Redesigning a minibinder against head completion nuclease, one mutant at a time

The target is head completion nuclease; the sequence shown may be one domain of it.

Target sequence: MKFKQGIYIPKNPEKYIHSYTKMNEHTEYPVYRSSWELSFFKFCDYSPSITKWSSEPVGIKYFNPVKKRQSTYYPDAMIIRNDITFLIEIKPKSQLPGSNSKSSYDKLSAAVNEAKYNAAKSYCEANNMQFIILSDSFFKS
Starting binder sequence: MEEEEEEEDEEEEDEEEYKRVKKAMKEADKRYGKKEKRIIREAKRNGDPPEVLQRYLKKDLFEFFREFIEMFKKFKEEKEEEEEEE

Modelled complex:
Amino acid sequence: MKFKQGIYIPKNPEKYIHSYTKMNEHTEYPVYRSSWELSFFKFCDYSPSITKWSSEPVGIKYFNPVKKRQSTYYPDAMIIRNDITFLIEIKPKSQLPGSNSKSSYDKLSAAVNEAKYNAAKSYCEANNMQFIILSDSFFKS
Amino acid sequence: MEEEEEEEDEEEEDEEEYKRVKKAMKEADKRYGKKEKRIIREAKRNGDPPEVLQRYLKKDLFEFFREFIEMFKKFKEEKEEEEEEE
């Protein structure tokens, strides 16, 4: 199975916070798994007001309602912009809670995502952070 | 069956992209930075609850990212037009 992925090498490496999560294994720079993620990394890198950013910065425990067990969620990114810390999830709209998707996969993903996002909201409240979901609303009519 | 261009070409394109987009991005970043500071200041003055401030900040960030995507698309279109005219 072929995915387009690679390592993003920042133009402003001093802004990037290195993370050695289990999902990244042992990488110095962020790994993108889609062109959407690559575009977001470039956005972080090119923006002067974003002073620090990282990929998959933290693991957040949640109860997986499909697997019926505790799991760990790694948000896609964290940024510090003008002294405000955002925890970012990049997700297709069809996998969000409340989606009208008819795909069985998308429905299960939406249920898991609801659990993840509730845990992420609680995490952000406890740590003075802002949780935001960046959807692909750019595909709207 | 055509394979993608090598990663070396992508690195050269990234440098050209950075150079061209950086100036526009600096200007946009300044605009959104001023707007964000105003949003924070006004929310404090008005006593807005945290949920209202968070909504404004998230919308501001989303709009900034959307503008970045549009700049990136324009750069790609301009580069393709330049190559076709030669």

Every structure and every outcome below is computed by a structure prediction model, not measured in an experiment.

1. What happens when three edits on the binder's helix 1, E4→N, E17→Q and D29→E, are made together in the starting design? The mutant is predicted to bind more weakly than the starting design, which stays the running best. Residue 4 has no steady target contact before or after. E17 packs on target K42, forms a salt bridge with it and hydrogen-bonds to Y46; Q17 keeps only a hydrogen bond to K42. E29 retains D29's contacts with P48 and S49. Elsewhere, binder E36 loses its salt bridge with R81 and F64 its packing on S47. Swapping a charged side chain for a neutral one beside a lysine probably costs something, but the three edits can't be separated here.

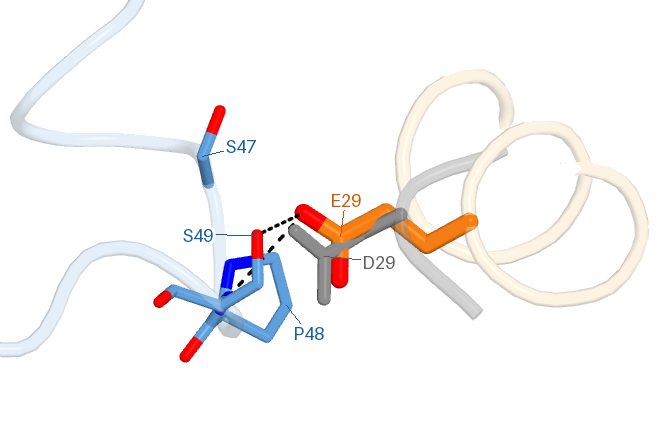
Close-up of D29→E with target S47, P48 and S49; the old side chain is gray, the new one orange and the target's residues blue. Throughout, dashed lines are the polar contacts of just the one model drawn; the text counts only contacts that most of the models share.

2. In the middle of helix 2, F64 packs on target F43 and S47. What does F64→Y do? This mutant is predicted to bind more tightly, and it becomes the running best. Y64 still packs on both residues and adds a hydrogen bond to S47. The likely reason is that tyrosine keeps the aromatic ring for F43 while its hydroxyl gives the polar serine a partner.

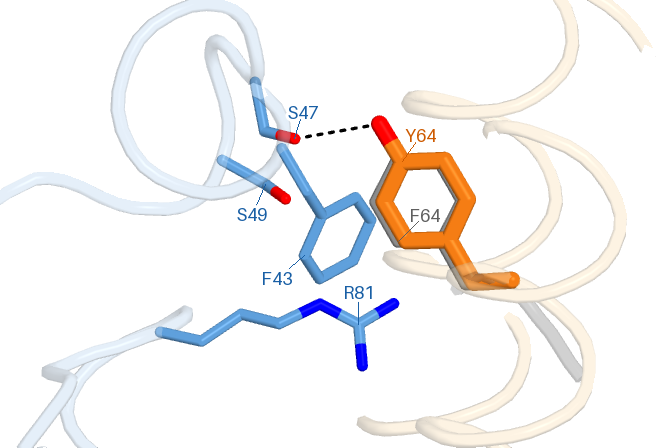
Close-up of F64→Y with target F43, S47, S49 and R81.

3. Now D29→V on helix 1 is combined with F62→Y and Y64→T on helix 2. Does the interface tolerate all three? The mutant is expected to reduce affinity greatly, so the running best stands. The model no longer places the binder with confidence, so no new contacts can be read. What is at stake is clear from the old ones: D29 packs on P48 and S49 and hydrogen-bonds to S49, F62 packs on L134, and Y64 holds F43 and S47. Valine can't replace the aspartate's hydrogen bonds and threonine has no ring, which may both contribute, though their shares are unknown.

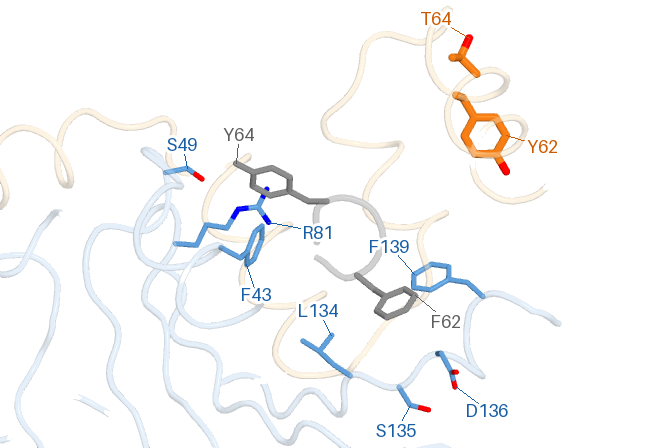
Close-up of F62→Y and Y64→T, with the mutant laid onto the earlier design's pose, and target F43, S49, R81, L134, S135, D136 and F139.

4. Near the end of helix 1, what if a large aromatic side chain replaces an acidic one, E36→W? The mutant is predicted to bind far more weakly, and the running best is unchanged. E36 makes a salt bridge with target R81 and a hydrogen bond to N82. With tryptophan, the model finds no pose it trusts. A bulky, mostly nonpolar side chain is probably a poor substitute beside an arginine and an asparagine.

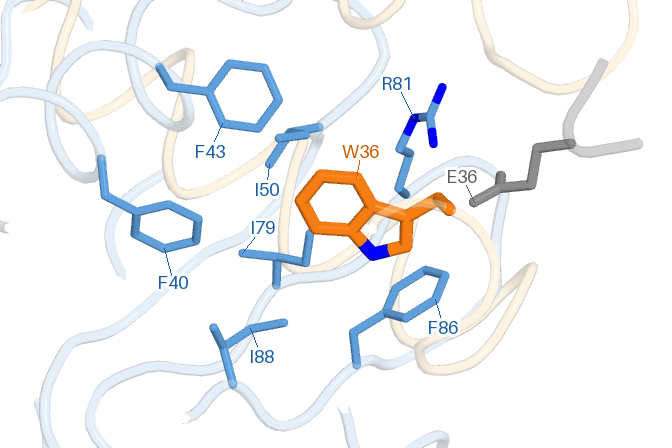
Close-up of E36→W, with the mutant laid onto the earlier design's pose, and target F40, F43, I50, I79, R81, F86 and I88.

5. Can new polar contacts make up for a lost ring? This mutant carries D14→E and G33→T on helix 1 and Y64→D on helix 2. It is expected to reduce affinity, and the running best stays. Yet several contacts look like gains: E14 packs on target K11, T33 packs on N82 and hydrogen-bonds to it, and D64 forms a salt bridge with R81 while still packing on F43. The listed loss is Y64's contact with S47, including the hydrogen bond. Aspartate also lacks the aromatic ring, a plausible cost, but the edits are not isolated.

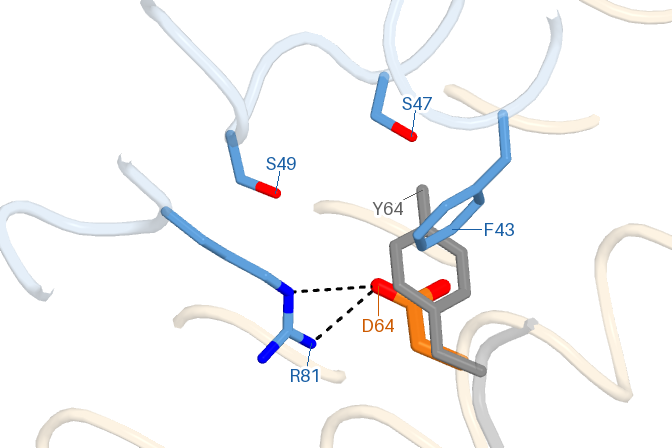
Close-up of Y64→D with target F43, S47, S49 and R81.

6. What does D29→E do on its own, lengthening the side chain by one carbon and keeping its charge? The mutant is predicted to bind more weakly, so the running best remains. E29 shows the same contacts as D29: packing on target P48 and S49, and hydrogen bonds to S49's side chain and backbone. The contacts therefore don't explain the drop. Perhaps the longer side chain fits less comfortably in the same place.

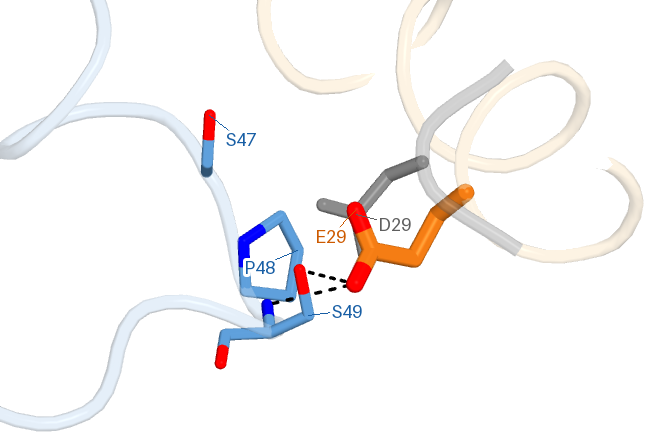
Close-up of D29→E with target S47, P48 and S49.

7. Three edits fall on helix 1: K22→Q, M25→Y and Y32→F. How does the mutant fare? It is predicted to bind much more weakly, and the running best holds. K22 lies near target Y46 with little contact, and Q22 has none that is steady. Y25 packs on Y46 and S47 as M25 does, and also reaches P48. Residue 32 uses its backbone to hydrogen-bond to R81, and phenylalanine keeps that bond. More contact at position 25 evidently doesn't guarantee a better prediction; a rigid ring may suit the site less than flexible methionine, but this mutant alone can't show it.

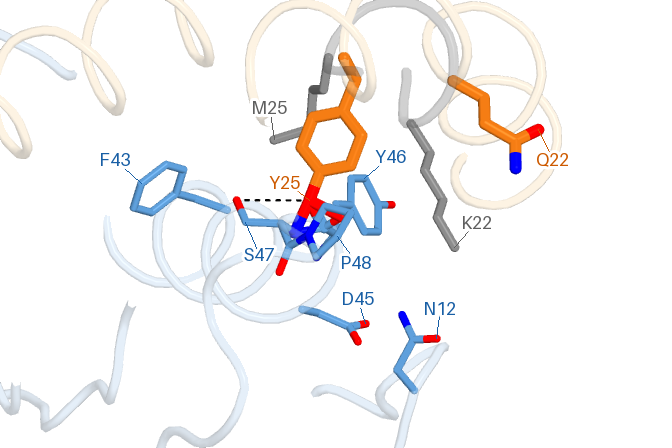
Close-up of M25→Y and K22→Q with target N12, F43, D45, Y46, S47 and P48.

8. F65, on helix 2, packs on target W36, S39, F40, F43 and L134. Will another hydrophobic side chain do, as in F65→M? The mutant is expected to reduce affinity, and the running best is kept. M65 still packs on F40, F43 and L134 and picks up F138, but lets go of W36 and S39. Losing the aromatic ring in a pocket rich in aromatic residues is the likely cost.

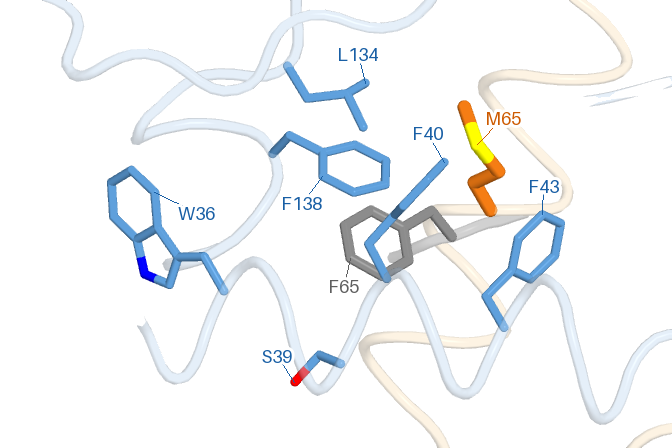
Close-up of F65→M with target W36, S39, F40, F43, L134 and F138.

9. What if position 64 takes a long, positively charged side chain, Y64→R? The mutant is predicted to bind far more weakly, leaving the running best in place. R64 still packs on target F43 but loses S47, and its charge sits close to that of R81. Binder D29 also loses its packing on P48 and S49. Repulsion between the two arginines is a likely contributor.

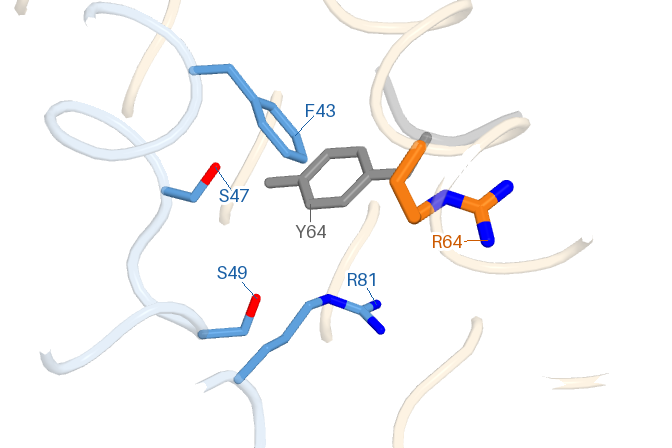
Close-up of Y64→R with target F43, S47, S49 and R81.

10. On helix 2, D60 forms a salt bridge with target R81. Does a longer acid, D60→E, change the outcome? The mutant is predicted to bind about as tightly as before, so the running best is not replaced. E60 makes the same salt bridge, which suggests that the negative charge matters more here than the exact length.

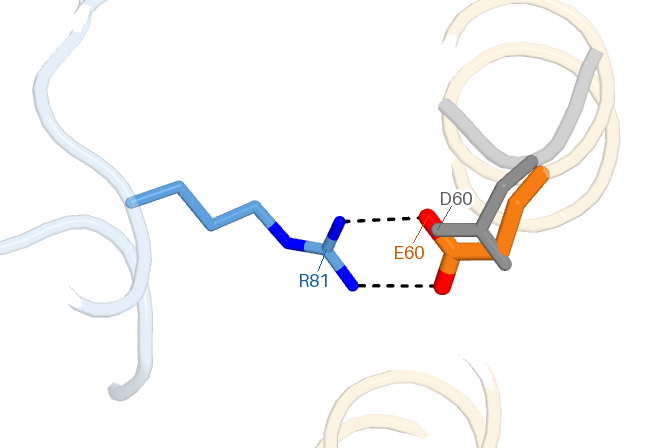
Close-up of D60→E with target R81.

11. Three helix 2 edits come together: R55→T, E63→V and F68→H. What follows? The mutant is expected to reduce affinity greatly, and the running best stays. Residues 55 and 63 have no steady target contact in either version. H68 packs on target K42, F43 and Y46, just as F68 does, so the contacts at the edited positions leave the drop unexplained. Some contacts shift elsewhere: binder M25 loses Y46, D29 loses P48 and F65 loses F40. Histidine is more polar than phenylalanine, a possible factor.

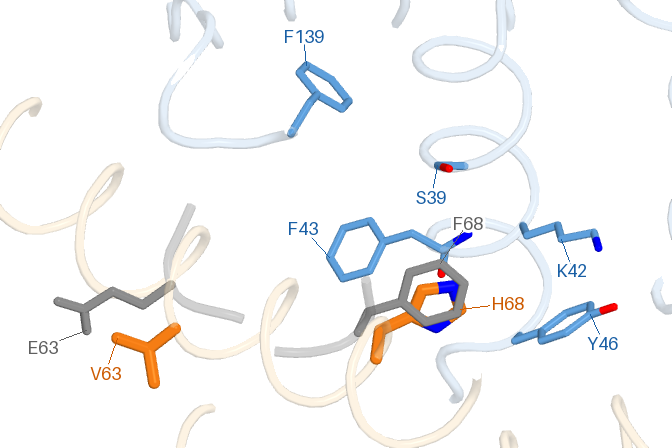
Close-up of F68→H and E63→V with target S39, K42, F43, Y46 and F139.

12. Early in helix 1, D14 sits near target K11 with only slight contact. What does D14→E do alone? The mutant is predicted to show no clear change in affinity, and the running best is retained. E14 touches K11 just as lightly, and the negative charge is preserved, so little changes for the lysine.

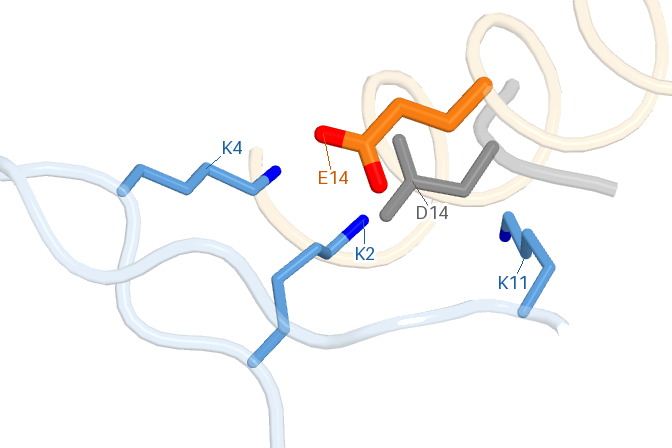
Close-up of D14→E with target K2, K4 and K11.

13. Can helix 2 accept polar or charged side chains at three hydrophobic positions, L57→R, F62→H and F65→E? The mutant is predicted to bind far more weakly, and the running best stands. The binder settles in a different pose. R57 packs on target I84 and hydrogen-bonds to the backbone of D83, where L57 packs on Q130. H62 loses F62's contact with L134, and E65 packs only on I132 instead of F65's broad set. Burying polar groups against a greasy surface is probably unfavorable, though no single edit can be blamed.

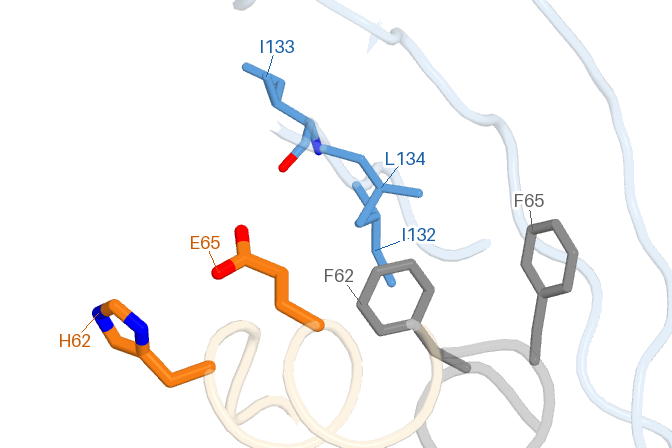
Close-up of F65→E and F62→H, with the old binder laid onto the new pose, and target I132, I133 and L134.

14. R66, on helix 2, packs on target F139. Would a purely hydrophobic side chain serve better, as in R66→I? The mutant is expected to reduce affinity greatly, so the running best is unchanged. The model gives no trustworthy placement, so the new contacts are unknown. Losing F139 is a weak explanation, since the D60→E and D14→E mutants lose that same contact with no clear change. The cause stays open.

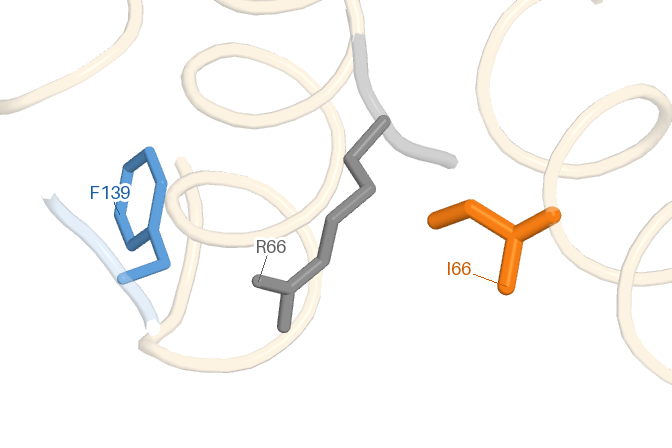
Close-up of R66→I, with the mutant laid onto the earlier design's pose, and target F139.

15. What does the combination of Y32→F and E36→Q on helix 1 with Q54→N on helix 2 do? This mutant is predicted to bind more tightly and becomes the running best. F32 keeps the backbone hydrogen bond to target R81. Q36 gives up E36's salt bridge with R81 but hydrogen-bonds to that residue's backbone, and keeps its bond to N82. N54 hydrogen-bonds to Q130 and to the backbone of F131, which Q54 only grazes. The added hydrogen bonds may help, but the credit can't be divided among the edits.

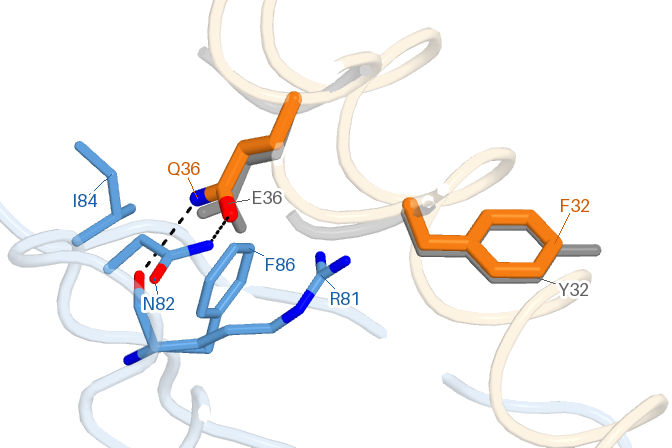
Close-up of E36→Q and Y32→F with target R81, N82, I84 and F86.

16. Next come G33→W on helix 1 and N54→V and L61→I on helix 2. Does added hydrophobic character help? The mutant is predicted to bind much more weakly, and the running best remains. W33 merely grazes target N82. V54 packs on Q130 but loses both of N54's hydrogen bonds, as valine's side chain can't form them. I61 keeps I79 and F86 but loses F43. The hydrogen bonds from binder F32 and Q36 to R81 also vanish. Those lost bonds are a likely part of the cost, with the edits' shares unresolved.

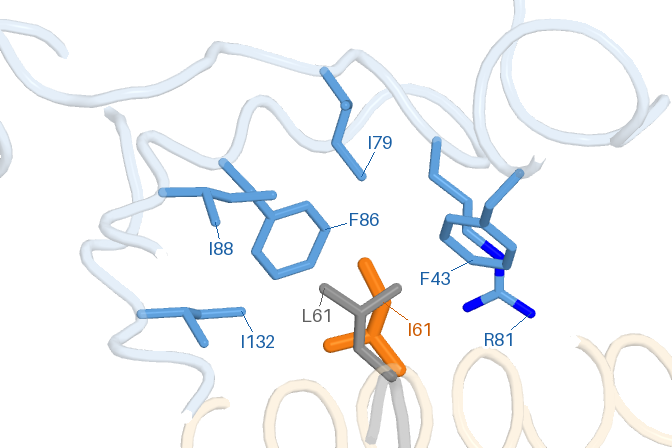
Close-up of L61→I with target F43, I79, R81, F86, I88 and I132.

17. How does M25→Y fare by itself on helix 1? The mutant is expected to reduce affinity greatly, and the running best keeps its place. M25 packs on target Y46 and S47, whereas Y25 only skims F43 and S47. Binder Y64 also shifts its packing from S47 to R81. The larger, stiffer ring probably doesn't fit where methionine does.

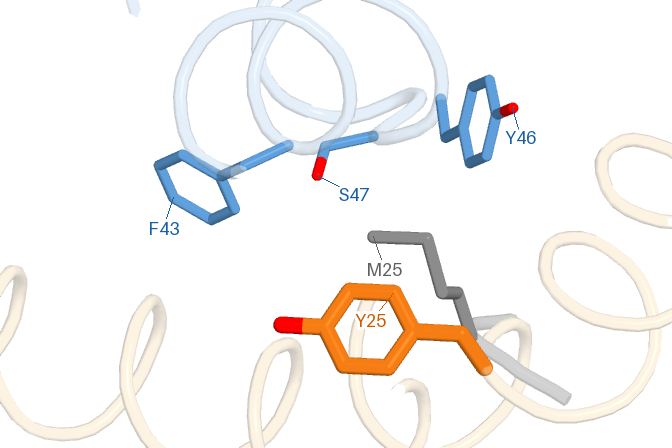
Close-up of M25→Y with target F43, Y46 and S47.

The overall best is therefore the mutant from paragraph 15, carrying F64→Y, Y32→F, E36→Q and Q54→N. It is predicted to bind far more tightly than the starting design.

Final binder sequence: MEEEEEEEDEEEEDEEEYKRVKKAMKEADKRFGKKQKRIIREAKRNGDPPEVLNRYLKKDLFEYFREFIEMFKKFKEEKEEEEEEE

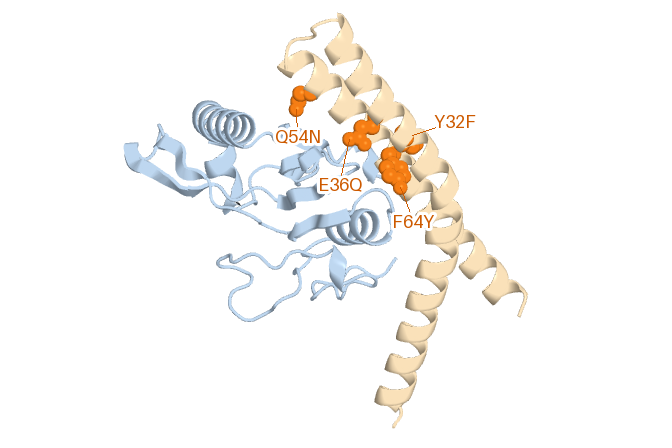
The whole final complex, with the target pale blue, the binder pale orange and the side chains that differ from the start as orange spheres.

What does this target want from a binder? The predictions favor a hydrophobic, largely aromatic face on helix 2 against target F40, F43, F86, L134 and their neighbors. Position 65 favors phenylalanine over methionine. F62, L61 and F68 are best left alone, though their replacements were tried only in combinations. Position 64 wants a tyrosine, which joins a ring for F43 to a hydroxyl for S47; arginine is strongly disfavored there.

On helix 1, the predictions favor methionine at 25, not tyrosine, and aspartate at 29, not even glutamate. An acid at 60 suits R81, and one at 14 suits the lysine-rich edge; at both, aspartate and glutamate look equivalent. Position 36 favors a side chain that can hydrogen-bond near R81 and N82, and tryptophan should be avoided. Asparagine at 54 appears useful for its hydrogen bonds, but it arrived with other edits. R66 should stay, for reasons the contacts don't reveal.